# Fitting a minibinder to an HxlR family regulator

A leucine one residue from the end of the target chain lies between two helices of the binder and touches both. The target is a DNA-binding HxlR family transcriptional regulator from Methanococcus maripaludis, and its partner is an 87-residue minibinder. Every structure and outcome here is a computed prediction, not a laboratory measurement.

Target sequence: MILKILSKKHVKEILKTIESHKSIYYGQLKKETGLNSGNLSKLLNELLDFGFITKEEVPTDTKIINVYYDLTEKGKEALKVYEIIDRLS

Starting binder: SNLSKAELLARISDKMIDEVNRQVSKALKEPVKKYGLGKREAAELHFAVAVGVISNKTKVPEHLVRRKTKKRADAEIKKFLEDLAND

Predicted structure:
């Protein structure tokens, strides 16, 4: 059940992108993955719910809230799973 | 190309299933122990990884791979969990 989310399209790419930036804001993540806002937001919420990532909300002067994402330890372990699959494939 | 279900499943042999399952057991031993996964979670991870590997090797959709491989996977997963318990 938890591994079903890891097999969804783009999840590997999202987790790898977050790892490479060590706290990436939403706009940069969207730019680098090329995903539309609906698809990206849905996947990020699932990853949050399962504990693969965390988010931090940072207010700005303009009432806009910048959202940053980072990996949990569980998220880092998920990347190791992808590495094992790639190595044995 | 439009392969039938039977043609896709023919890409998966019992030998391949057994080899992949043994490779997955070797690869997962250290991570499962390091992070203290319970039996259920370790079994689910083992199956999911093996299914992913076989799907990648054969281009068979994972739902078909799960059906084809489940019985043989269960046997190796049981051995894997026993090996972890005895370590």
């Amino acid at each position: 059940m938890i591994l079903k989310i890891l097999s969804k399209k783009h999840v590997k790419e999202i987790l790898k992108t977050i790892e490479s930036h060590k706290s990436i804001y939403y706009g940069q993540l969207k730019k680098e993955t090329g995903l539309n806002s609906g698809n990206l937001s849905k996947l990020l919420n699932e990853l949050l719910d399962f504990g693969f990532i965390t988010k931090e909300e940072v207010p700005t002067d303009t009432k806009i809230i910048n959202v940053y994402y980072d990996l949990t330890e569980k998220g880092k372990e998920a990347l190791k799973v992808y590495e094992i699959i790639d190595r044995l494939s | 190309s439009n392969l039938s279900k039977a043609e896709l499943l023919a890409r998966i042999s019992d030998k391949m299933i057994d080899e992949v399952n043994r490779q997955v057991s070797k690869a997962l031993k250290e991570p499962v122990k390091k992070y203290g996964l319970g039996k259920r979670e370790a079994a689910e991870l083992h199956f999911a990884v093996a299914v992913g590997v076989i799907s990648n090797k054969t281009k068979v959709p994972e739902h078909l791979v799960r059906r084809k491989t489940k019985k043989r996977a269960d046997a190796e997963i049981k051995k894997f969990l026993e090996d972890l318990a005895n370590d």

That leucine, L88, forms a hydrophobic strip with the target's L3, V81, I84 and I85, facing binder helices 2 and 3. Each mutant is built on and compared with the incumbent, the best design so far.

## 1. Q23I and V24D

The Q23I, V24D mutant is predicted to bind far less tightly than the starting design, which stays the incumbent. Both original residues sit on helix 2, where Q23 rests against target L88 and V24 grazes it. The mutant has no reliable pose. A charge beside the hydrophobic strip could be costly, but the mutations cannot be judged separately.

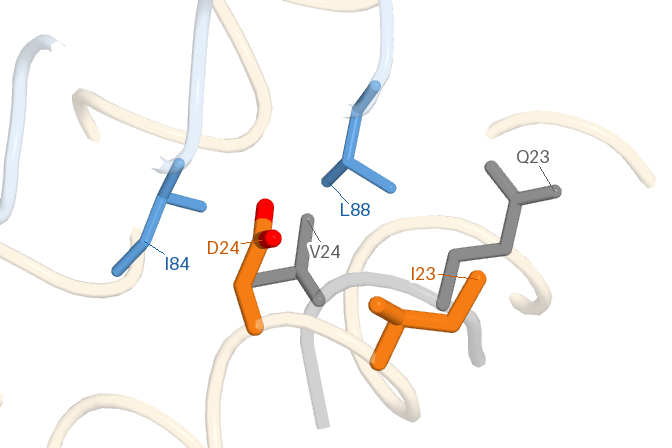
Q23I and V24D near target I84 and L88, with old side chains gray, new ones orange and target residues blue. Throughout, dashed lines are the polar contacts of just the one model drawn; a bond that most other predictions lack is treated as absent in the text.

## 2. Y35R and V53Q

With Y35R and V53Q, binding is expected to fall sharply. In the incumbent, Y35 hydrogen-bonds to target E77, and V53 lies against target I85 and L88. Both replacements are more polar, which may suit this surface poorly, though no dependable pose shows how.

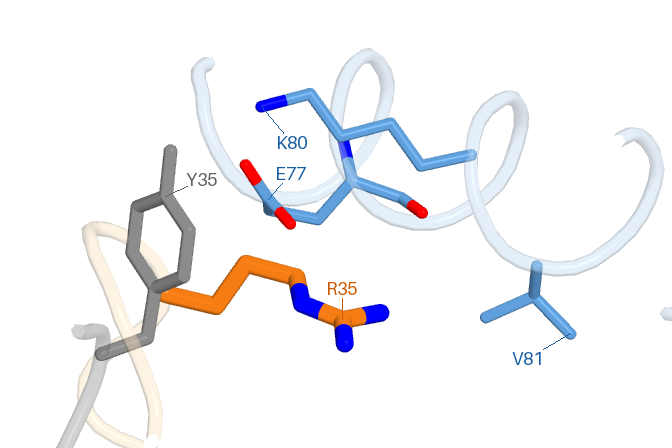
Y35R laid onto the earlier design's pose, with target E77, K80 and V81.

## 3. V24I

Checked in silico, V24I looks like a large downgrade. Valine only brushes target L88, yet one added methyl group leaves the binder without a convincing placement. The contacts do not explain this sensitivity.

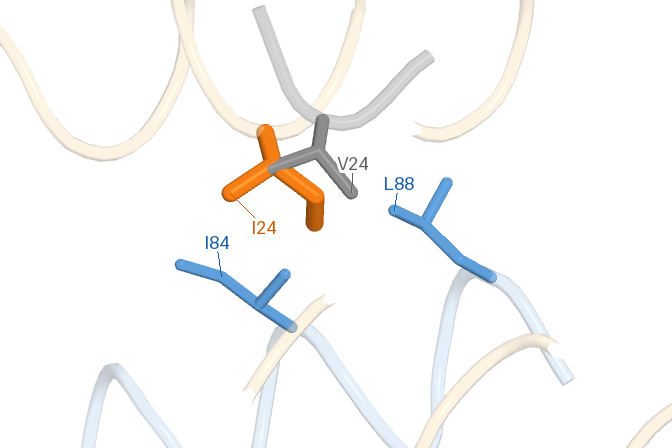
V24I beside target I84 and L88.

## 4. V24F

The V24F mutant is modelled as binding far less tightly than the incumbent. Again, no trustworthy pose emerges. Aspartate, isoleucine and phenylalanine all accompany large losses at binder position 24, suggesting a need for a small nonpolar side chain.

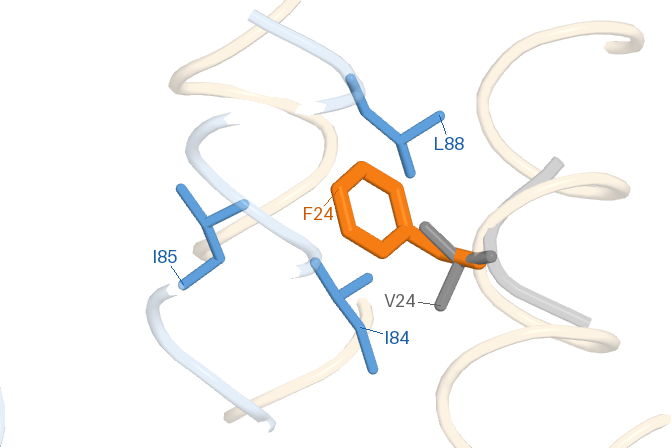
V24F beside target I84, I85 and L88.

## 5. Q23V and K57Y

Carrying Q23V and K57Y, the binder is predicted to attach much less firmly. Its Q23 and K57 meet the target's last residues, L88 and S89, but the mutant's placement is uncertain. Valine is less suited to a helix than glutamine, and tyrosine is bulkier than lysine, so either could be responsible.

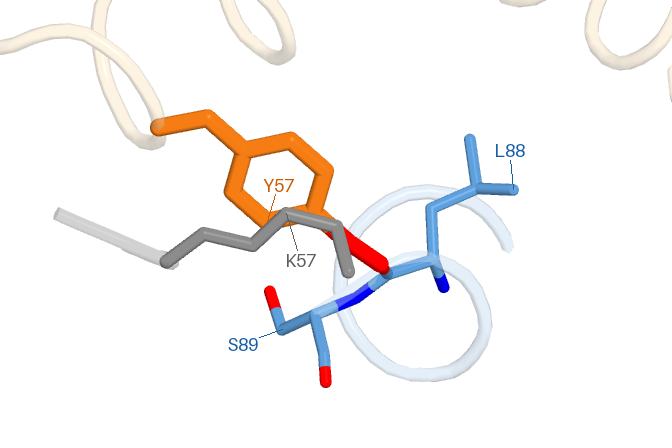
K57Y beside target L88 and S89.

## 6. Y35F

Introducing Y35F is expected to raise binding greatly, and this mutant becomes the incumbent. Removing the hydroxyl sacrifices the hydrogen bond to target E77, but the ring now nestles among target I2, K74, E77, A78 and V81. Binder P31 and K34 gain contact with target E77, and binder L37 with target I2, while binder L45 leaves target V81.

Burying a hydroxyl means stripping away its water, so a purely nonpolar ring probably settles into this pocket more easily. A hydrogen bond can be worth less than the packing it prevents.

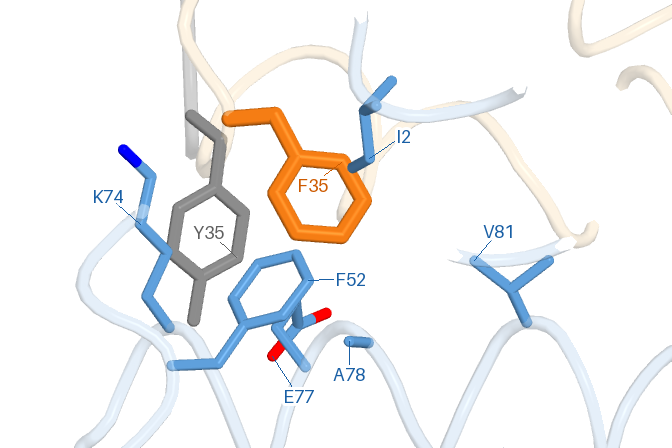
Y35F, with the old binder laid onto the new pose, among target I2, F52, K74, E77, A78 and V81.

## 7. Q23R

The Q23R mutant is predicted to bind about as well as the incumbent and is set aside. Arginine leans on target L88 as glutamine does, and its charge finds no partner on the target.

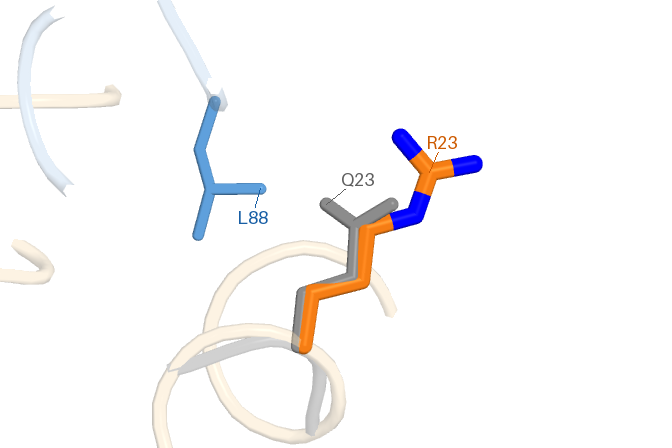
Q23R beside target L88.

## 8. Q23E and E41D

With Q23E and E41D, binding is expected to decrease, so neither is kept. Binder position 23 still touches target L88. On helix 3, E41 lies against target M1 and I2 and hydrogen-bonds to their backbone, whereas the shorter D41 holds no stable contact. Binder P31 also loses target E77. Either the reduced reach or the new charge at 23 could account for the drop.

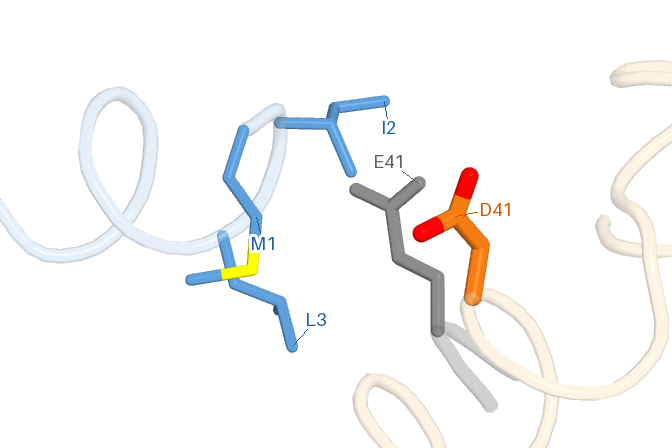
E41D near target M1, I2 and L3.

## 9. A27D and V53I

In silico, A27D with V53I looks like an upgrade, and both carry forward. Binder D27 keeps alanine's contact with target I84 and adds a salt bridge to target R87. Binder I53 meets target I85 and L88 as valine does, with more nonpolar bulk. The gain may come from charge pairing, a fuller fit or both.

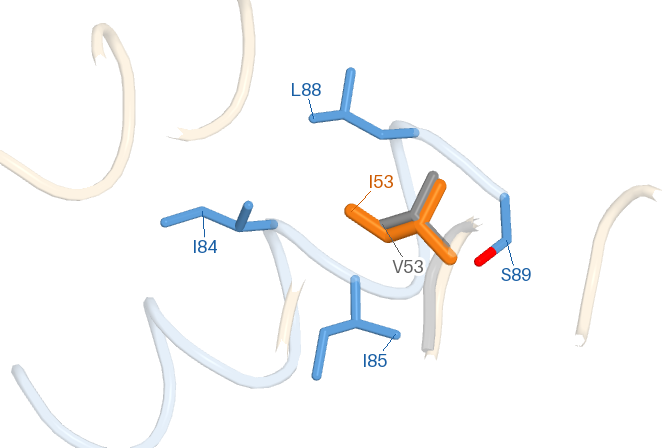
V53I beside target I84, I85, L88 and S89.

## 10. D27L and I53V

The D27L, I53V mutant is modelled as binding about as tightly as the incumbent, which stays. The salt bridge disappears, but L27 spreads across target I84, R87 and L88. With valine back at 53, the tie suggests that broader packing at 27 can make up for what is removed.

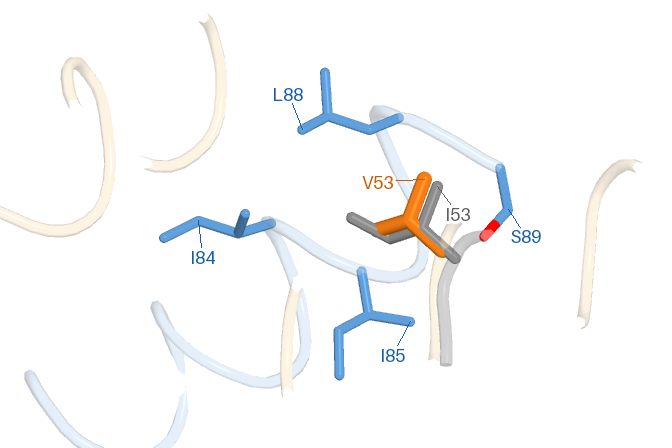
I53V beside target I84, I85, L88 and S89.

## 11. D27N and L28F

Carrying D27N and L28F, the binder is predicted to attach with similar firmness, and neither is kept. N27 trades the salt bridge to target R87 for a hydrogen bond, while F28 reaches beyond target I84 to V81 and I85.

Elsewhere, binder P31 gains target V81, and binder L45 replaces A48 against target L3. Binder K34 loses both a salt bridge to target E77 and an unfavorable approach to target K80. These gains and losses may simply cancel.

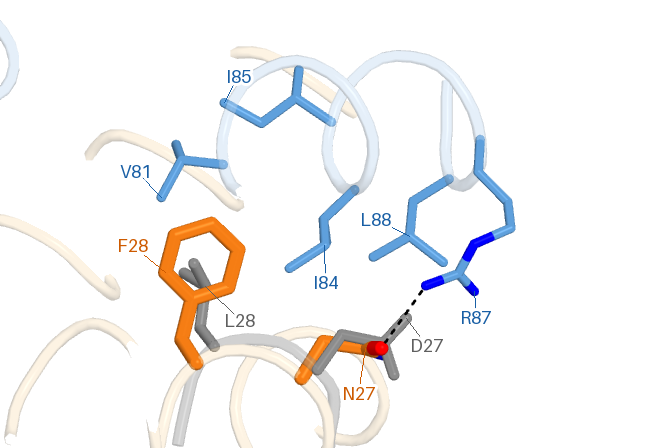
D27N and L28F with target V81, I84, I85, R87 and L88.

## 12. L28R and E44D

Introducing L28R and E44D is expected to lower binding greatly, so the incumbent stands. Binder L28 rests on target I84, while binder E44 only skims target L3. The mutant cannot be placed reliably. Arginine's charge against the hydrophobic strip is a plausible cause, though it is not tested alone.

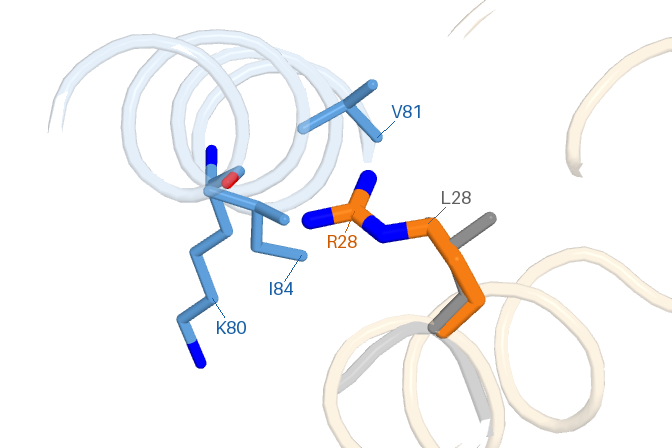
L28R laid onto the earlier design's pose, with target K80, V81 and I84.

## 13. F35M and N56R

The F35M, N56R mutant is predicted to bind more tightly and becomes the incumbent. Flexible, nonpolar M35 stays among target I2, K74, E77 and A78 but lets go of target V81, which binder L45 regains. At 56, a hydrogen bond to target S89 gives way to a salt bridge with target D86, and arginine's long stem lies along target I85 and S89. That reach could explain the gain, but methionine may contribute too.

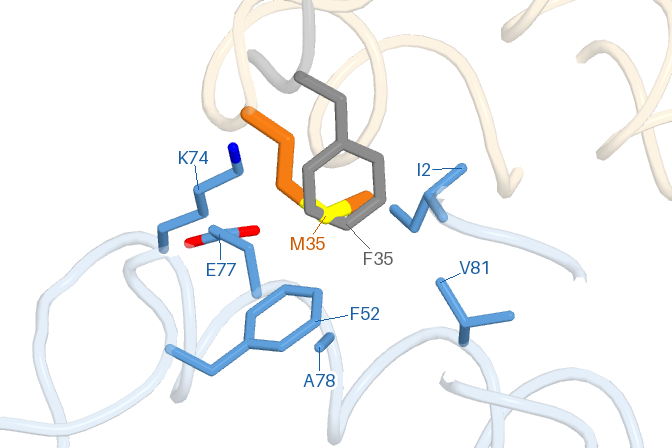
F35M among target I2, F52, K74, E77, A78 and V81.

## 14. L28M and E44D

With L28M and E44D, binding is expected to stay about level, and neither is adopted. M28 touches target V81 as well as I84, while D44 makes only glancing contact with target M1 and L3. Tolerance of E44D here points toward L28R as the trouble in mutant 12.

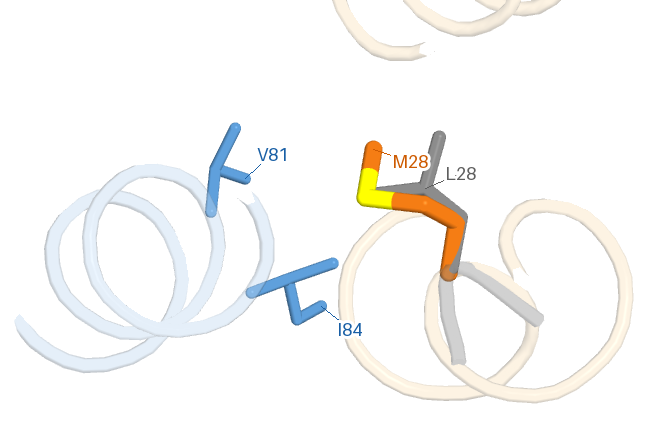
L28M beside target V81 and I84.

## 15. L37I

Checked in silico, L37I looks like a wash, so leucine stays. Either isomer covers target I2 from this binder loop. Binder L28 loses contact with target I84, at no evident cost.

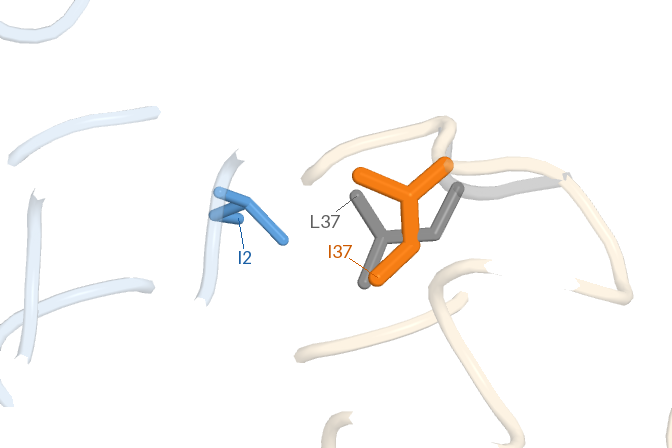
L37I beside target I2.

## 16. Q23N and E41D

The Q23N, E41D mutant is modelled as binding about as tightly as the incumbent and is not kept. N23 still meets target L88, and D41 touches target I2 without the backbone hydrogen bond. That bond therefore seems dispensable here. This casts suspicion on Q23E in mutant 8, although the surrounding binder differs.

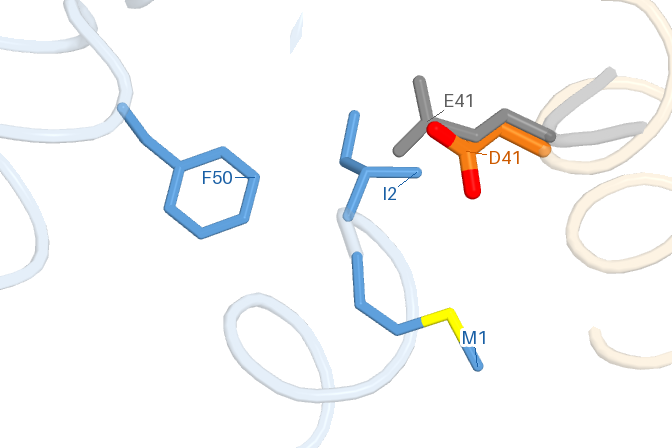
E41D near target M1, I2 and F50.

## What this target wants

The best design is mutant 13, predicted to bind far better than the start, with a confidently modelled interface. Relative to the start, it carries A27D, Y35M, V53I and N56R.

Final binder: SNLSKAELLARISDKMIDEVNRQVSKDLKEPVKKMGLGKREAAELHFAVAVGIISRKTKVPEHLVRRKTKKRADAEIKKFLEDLAND

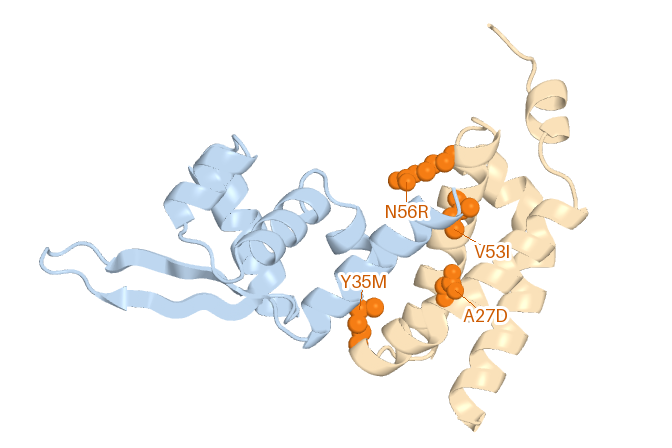
The final complex, with the target pale blue, the binder pale orange and side chains that differ from the start as orange spheres.

The predictions favor a nonpolar side chain, phenylalanine or methionine, at binder position 35, in the pocket around target I2 and A78. Y35F is the only gain traced to a single mutation. Hydrophobic residues at binder positions 28, 45, 48, 49 and 53 cover the strip, and leucine or isoleucine at 37 covers target I2.

Along the edge, the favored design pairs binder D27 with target R87 and binder R56 with target D86. Each arrives with another mutation, and leucine or asparagine at 27 appears in mutants that fare equally well. Binder position 23 accepts glutamine, arginine or asparagine against target L88.

The predictions argue for keeping binder V24 and avoiding tyrosine at 35. Less certainly, because the evidence comes from paired mutations, they disfavor arginine at 28 or 35, glutamine at 53, tyrosine at 57, and isoleucine, valine or glutamate at 23.